# Mutating a minibinder against an IDEAL domain-containing protein

The target is an IDEAL domain-containing protein from Bacillaceae.

Target sequence: MLHSYFAVVHPSTLEARYFKNTKVNKLTLHEGDHLHITDQGFYKNGEGWFILTYINEITHVYMSFADIDSYIEKKLLMNAADIEMKASLWQKQIDQALSERNREWFTFVSRKLASLKLANW

Starting binder: DEEEEEFIFKFLFSLFLGNPKLSKDKVKKRLKELIEFAKGNKPILDMIDDFLKQFKRLLRYIGSPEERKISEEQLKILKEFIEKQKKK

Here is the predicted structure of the unmutated complex.
């Protein structure tokens, strides 16, 4: 069940709150950090819904839906299911590069696959 | 009310991100229950309306493709309900 998990795929500064009634904090995240979106949230008049999110299974913060959506659109976060799909596609390309003896393509795809495997959490 | 917000969030979340143990019939039943709870209740209608506006984009990135299709159908039903309530 990977649909509630996101990986940080680009070094990012994200906005979140440590507590419901506190100001927004900026958090620096790096490639391989991950977010787990939970089923717990709160509503704030004028601002909408916020969702409890775990960073690296340890730190819990509240993030707005709008911010999470923005980070995905900016390619800062990638859903875990999409990561698995891309990794599978690149694994096939590694196999094809080996079959065709394409050394440059093998090196390129291997680096991309290794970067995606950092999202294995 | 903090408990009310938590109940609404969990209820909406379960409708759209899926419980893999829920059949289509159970999802439809839960949607009817939410609609009855929300009838004539403006604070709840506003919470649902904002959820639908904000969560619609996230559905493209959250959940399996099958869960996304189910959620889109239920989203349409819930949107039509909210529009009816606004015309009252």
């Amino acid at each position: 069940m990977l649909h509630s998990y996101f990986a940080v795929v680009h070094p990012s500064t994200l906005e979140a709150r440590y507590f419901k009634n506190t100001k927004v904090n900026k958090l620096t995240l790096h490639e391989g950090d991950h977010l787990h979106i939970t089923d717990q949230g709160f509503y704030k008049n004028g601002e909408g819904w916020f969702i409890l999110t775990y960073i690296n299974e340890i730190t819990h913060v509240y993030m707005s839906f709008a911010d999470i959506d923005s980070y995905i659109e900016k390619k800062l976060l990638m859903n875990a299911a999409d990561i698995e799909m891309k990794a599978s596609l690149w694994q096939k390309q590694i196999d094809q590069a080996l079959s065709e003896r394409n050394r440059e393509w093998f090196t390129f795809v291997s680096r991309k696959l290794a970067s995606l495997k950092l999202a294995n959490w | 009310d903090e408990e009310e917000e938590e109940f609404i969030f969990k209820f909406l979340f379960s409708l759209f991100l899926g419980n893999p143990k829920l059949s289509k019939d159970k999802v439809k039943k839960r949607l009817k229950e939410l609609i009855e709870f929300a009838k004539g209740n403006k604070p709840i209608l506003d919470m649902i309306d904002d959820f639908l506006k904000q969560f619609k984009r996230l559905l493209r990135y959250i959940g399996s493709p099958e869960e996304r299709k189910i959620s889109e159908e239920q989203l349409k039903i819930l949107k039509e309900f909210i529009e009816k309530q606004k015309k009252k």

All structures and changes in binding described here are computed predictions, not measurements.

## L to Y at position 17

The predicted reading on this mutation is probably no real difference from the reference, the best design so far, which here is the starting binder. L17 hydrogen-bonds through its backbone to target H3, whereas Y17 rests against target S4 and hydrogen-bonds to it. Binder I62 also loses touch with target H3. The changes appear to cancel, and L17 stays.

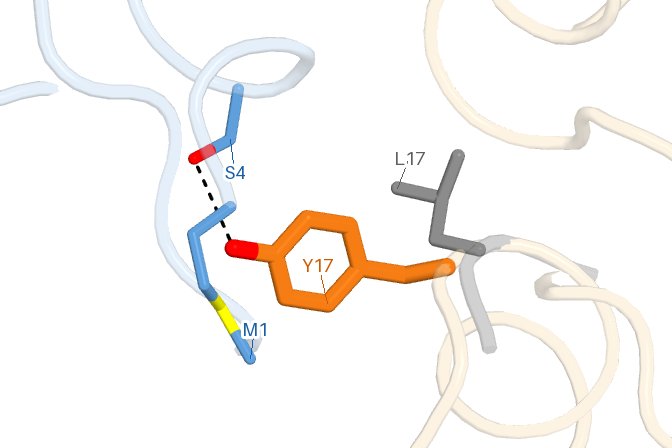
L to Y at position 17, with the old side chain gray, the new one orange, and target M1 and S4 blue. Dashes in these pictures mark polar contacts in a single prediction; the discussion ignores those that don't recur across predictions.

## E to Q at position 5, M to G at position 47

For this mutant, predicted affinity falls far below that of the reference. Binder E5 and M47 both lie against target Y43, and M47 also meets target W49, but the mutant cannot be placed reliably. Glycine removes a nonpolar side chain and may loosen the third helix, though neither mutation is tested alone.

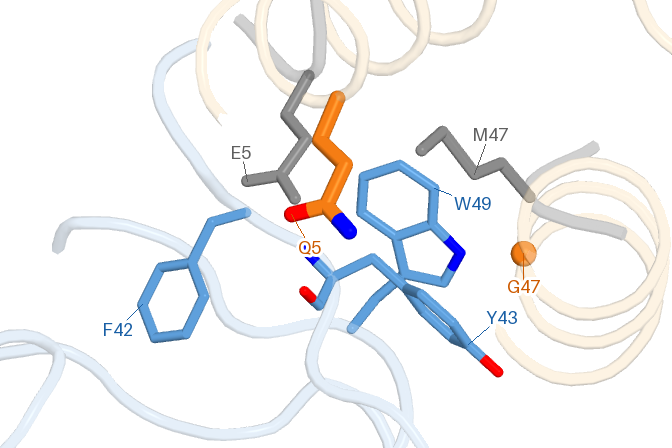
E to Q at position 5 and M to G at position 47, with target F42, Y43 and W49.

## F to L at position 13

Against the target, the L13 form is expected to perform on a par with the reference. F13 touches target T38, D39 and I51; leucine keeps D39 and reaches L2, while binder I62 loses its contacts. An aromatic ring seems dispensable here, but the mutation is not adopted.

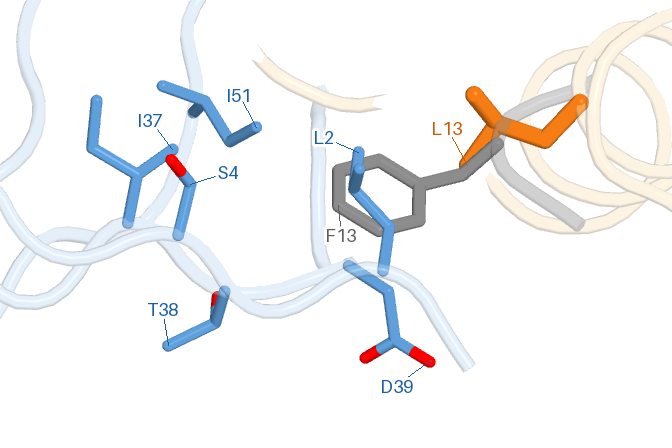
F to L at position 13, with target L2, T38, D39 and I51.

## E to Q at position 5, K to F at position 21, M to A at position 47

Following these mutations, computed affinity decreases relative to the reference. Binder K21 sits in a loop with no steady target partner, while E5 and M47 cover target Y43. No dependable binding geometry emerges, so weakened packing there is only a possible cause.

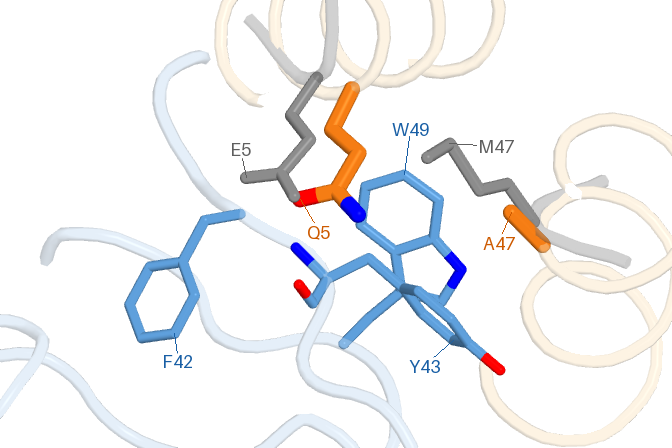
M to A at position 47 and E to Q at position 5, with target F42, Y43 and W49.

## F to L at position 9

The prediction here is a probable gain in affinity, and the mutant becomes the reference. In the first helix, L9 keeps the contacts of F9 with target D39, Q40, G41, W49 and I51, giving up only F65. Binder F13 now reaches that residue, and binder E5 gains contact with target W49 and a hydrogen bond to the target Y43 backbone. The smaller side chain may let the helix settle better, outweighing contacts lost by binder Y61 and I62.

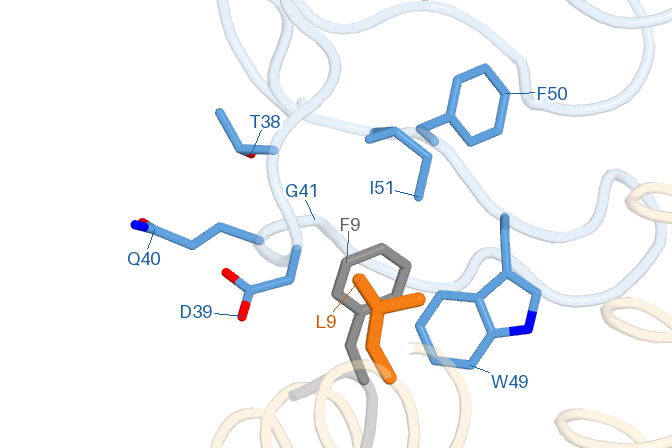
F to L at position 9, with target D39, Q40, G41, W49 and I51.

## N to A at position 19

For the A19 mutant, modelled affinity stays level with the reference. Neither side chain at this loop position holds a steady target contact, which probably explains the indifference. N19 remains.

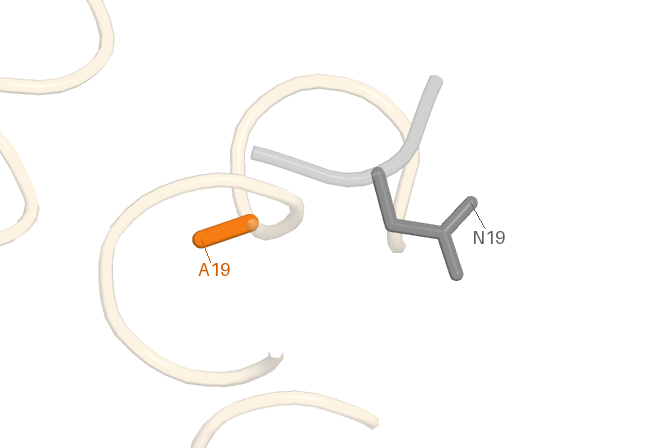
N to A at position 19, with the old binder laid onto the new pose and no target residue nearby.

## L to Y at position 17, Q to V at position 54, L to M at position 58

This form is predicted to bind better than the reference, and all three mutations carry forward. L17 by now has no steady partner, whereas Y17 touches target M1 and H3. In the third helix, V54 gives up the hydrogen bonds of Q54 to the target backbone at E47 and W49, keeps target F65 and A66, and adds D69. M58 retains target F6 and trades I72 for F65.

Better nonpolar packing around target F65 may be responsible, but the credit cannot be divided. Y17 alone makes no difference in the starting binder, though its surroundings differ here.

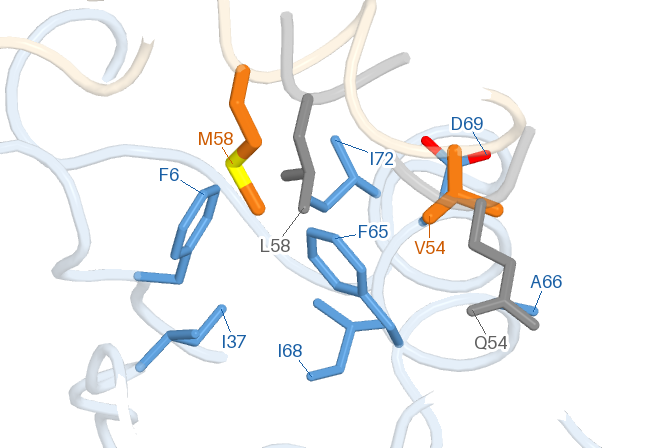
Q to V at position 54 and L to M at position 58, with target F6, F65, A66, D69 and I72.

## F to Y at position 51, R to E at position 60

With this pair, predicted affinity decreases from the reference. Y51 meets target W49 and F65 just as F51 does, and position 60 has no steady partner either way. Binder M58 loses target F6. A hydroxyl among nonpolar rings could be costly, as could added negative charge on a helix facing acidic residues; the contacts do not decide.

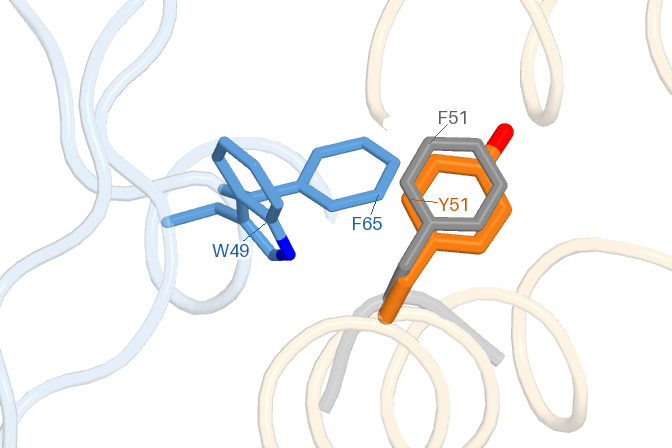
F to Y at position 51, with target W49 and F65.

## V to K at position 54

This mutation reads as a probable loss in computed affinity. Lysine keeps valine's contacts with target F65 and A66 but loses D69, forming no salt bridge with it. Binder D50 shifts its hydrogen bond from target Y43 to the W49 backbone. The site seems to suit a compact nonpolar group better than a long charged one, and V54 stays.

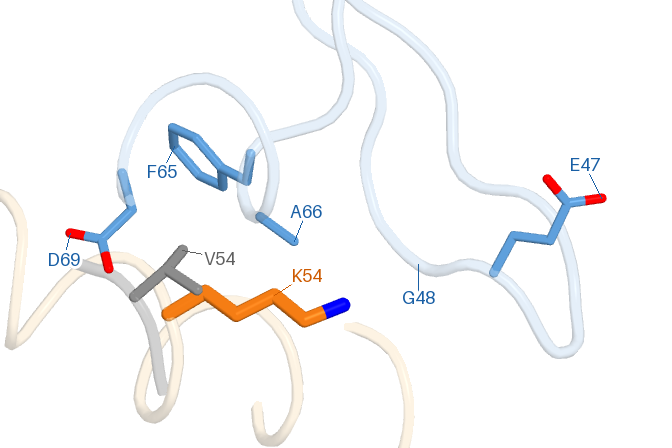
V to K at position 54, with target F65, A66 and D69.

## M to L at position 47, R to F at position 57

For this double mutant, expected affinity falls far below the reference, and no reliable bound arrangement is found. Binder R57 forms salt bridges with target D69 and E73, which phenylalanine cannot replace. Branched leucine may also fit target Y43 and W49 less well than flexible methionine. Either mutation could dominate.

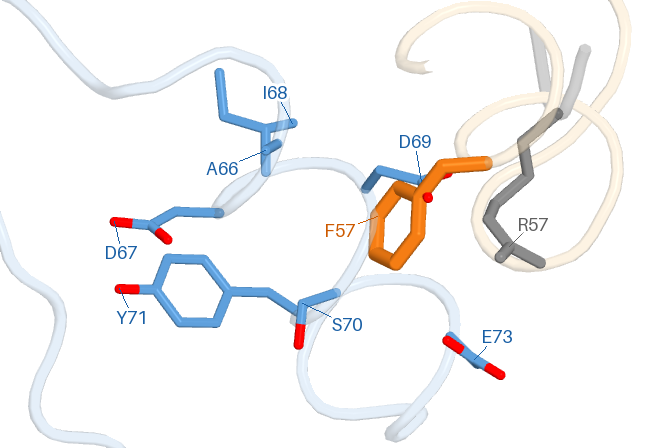
R to F at position 57, laid onto the earlier design's pose, with target D69, S70 and E73.

## E to K at position 5, L to H at position 9, M to L at position 47

Against the target, this form is predicted to perform far worse than the reference. All three original residues touch target W49, and the mutant's placement is too uncertain to assign contacts. Reversing a charge, introducing polar histidine and reshaping position 47 may together disrupt that patch.

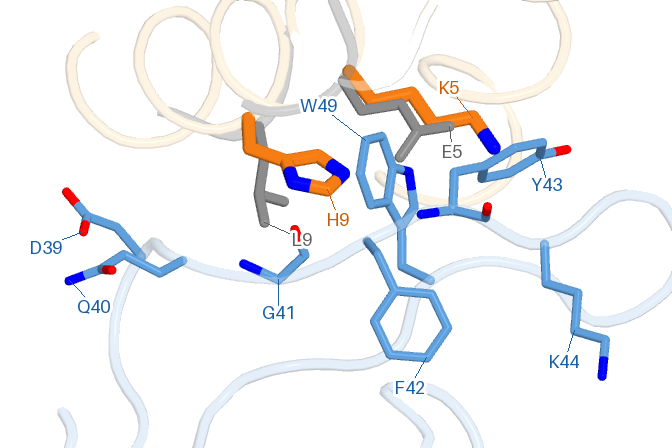
L to H at position 9 and E to K at position 5, laid onto the earlier design's pose, with target D39, Y43 and W49.

## E to G at position 2, M to F at position 47

Modelled affinity after these mutations decreases relative to the reference. G2 forfeits the salt bridge from E2 to target K20. F47 preserves methionine's contacts with target Y43 and W49, but binder I8 loses its hold on the latter. The missing charge pair and crowding by the ring are both plausible causes.

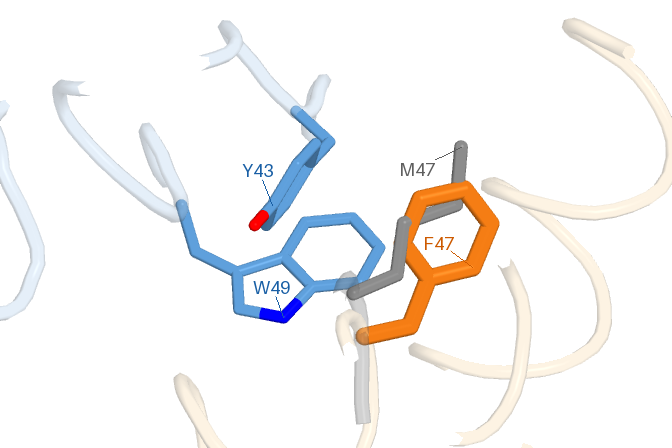
M to F at position 47, with target Y43 and W49.

## F to Y at position 13, M to W at position 47

The forecast for this pair is probably a large loss in affinity. Y13 keeps target D39 and gains T38 but leaves the nonpolar I51 and F65. W47 retains methionine's partners, yet binder I8 again parts from target W49. Binder E5 also loses its hydrogen bond to target Y43, and binder M58 its contact with target F6. A bulky ring at 47 may displace the first helix, although its effect is not isolated.

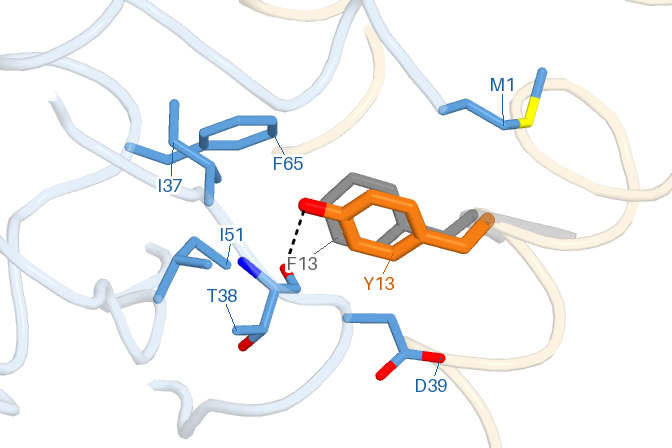
F to Y at position 13, with target T38, D39, I51 and F65.

## F to M at position 13, Y to R at position 61

For this mutant, predicted affinity rises, and it becomes the reference. Y61 touches target H3 and N79; R61 instead lies along target I72 and E73 and forms salt bridges with D69 and E73. M13 keeps target D39 and exchanges I51 and F65 for I37. Binder F16 gains a backbone hydrogen bond with target L2, and binder Y17 leaves target H3 and gains L2 and I37. Both charge pairing and a closer fit at the target's N-terminus may contribute.

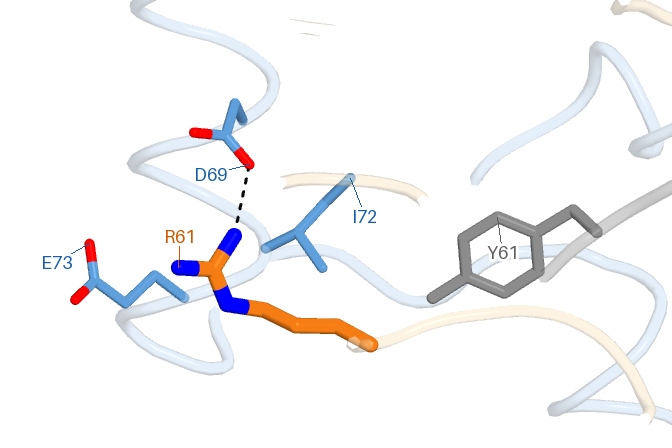
Y to R at position 61, with the old binder laid onto the new pose, beside target D69, I72 and E73.

## P to E at position 43

The E43 form is expected to bind about as well as the reference. Neither residue at this third-helix position steadily contacts the target. Binder M58 loses a backbone hydrogen bond to target D69 at no evident cost, and P43 stays.

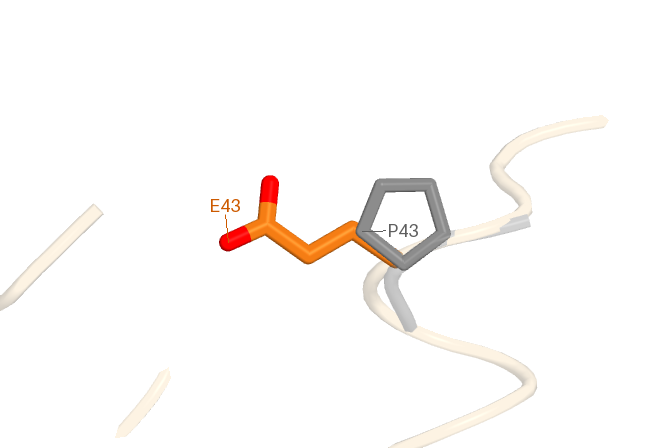
P to E at position 43, with no target residue close enough to draw.

## F to I at position 16, Y to M at position 17, D to Y at position 50

Following these mutations, computed affinity decreases from the reference. I16 lacks the backbone hydrogen bond of F16 to target L2. M17 keeps target I37 and gains H3 but loses L2, S4 and F65; binder F55 and L59 also release target L2. Y50 still touches target Y43 and adds E47 and G48, moving its hydrogen bond from Y43 to the E47 backbone. The losses around target L2 plausibly outweigh these additions.

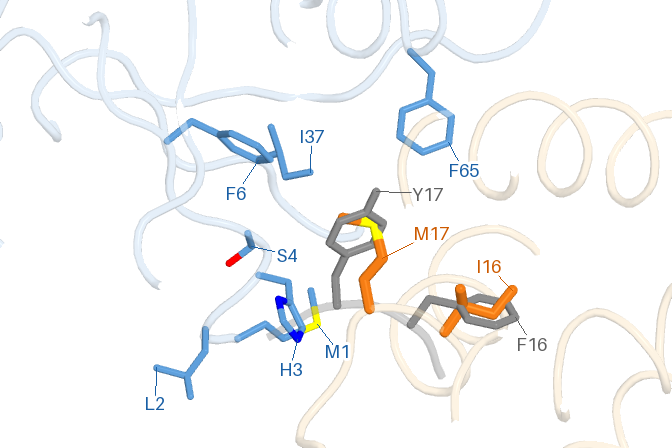
Y to M at position 17 and F to I at position 16, with target L2, H3, S4, I37 and F65.

## The resulting design and the target's preferences

The best design carries L9, M13, Y17, V54, M58 and R61, and is predicted to bind far better than the starting binder.

Final sequence: DEEEEEFILKFLMSLFYGNPKLSKDKVKKRLKELIEFAKGNKPILDMIDDFLKVFKRMLRRIGSPEERKISEEQLKILKEFIEKQKKK

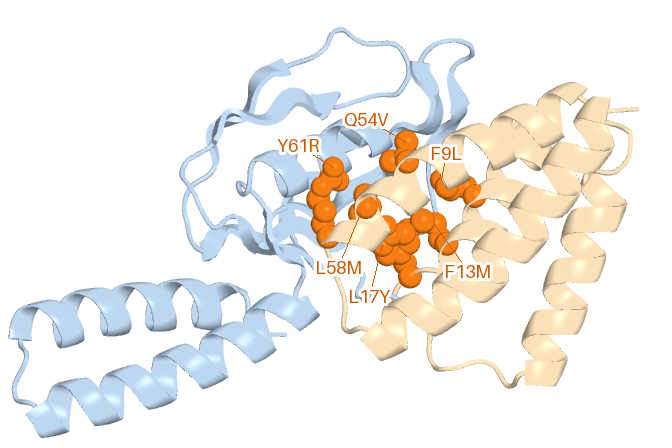
The whole final complex, with the target pale blue, the binder pale orange and side chains that differ from the start as orange spheres.

The predictions favor nonpolar cover for target Y43, W49 and F65, supplied by binder I8, L9, M47, F51, V54 and M58, with hydrogen bonds from E5 and D50. Single mutations support leucine over phenylalanine at 9 and valine over lysine at 54, while position 13 accepts several nonpolar side chains. With less direct support, they favor arginines at 57 and 61 facing target D69 and E73, an acidic residue at 2 facing target K20, and binder F16, Y17, F55 and L59 gathered around target L2.

They disfavor combinations that put polar groups at 9 or 51, remove those salt bridges or uncover target L2. Every mutant that replaces binder M47 also fares worse, always alongside other mutations, so methionine is the prudent choice there.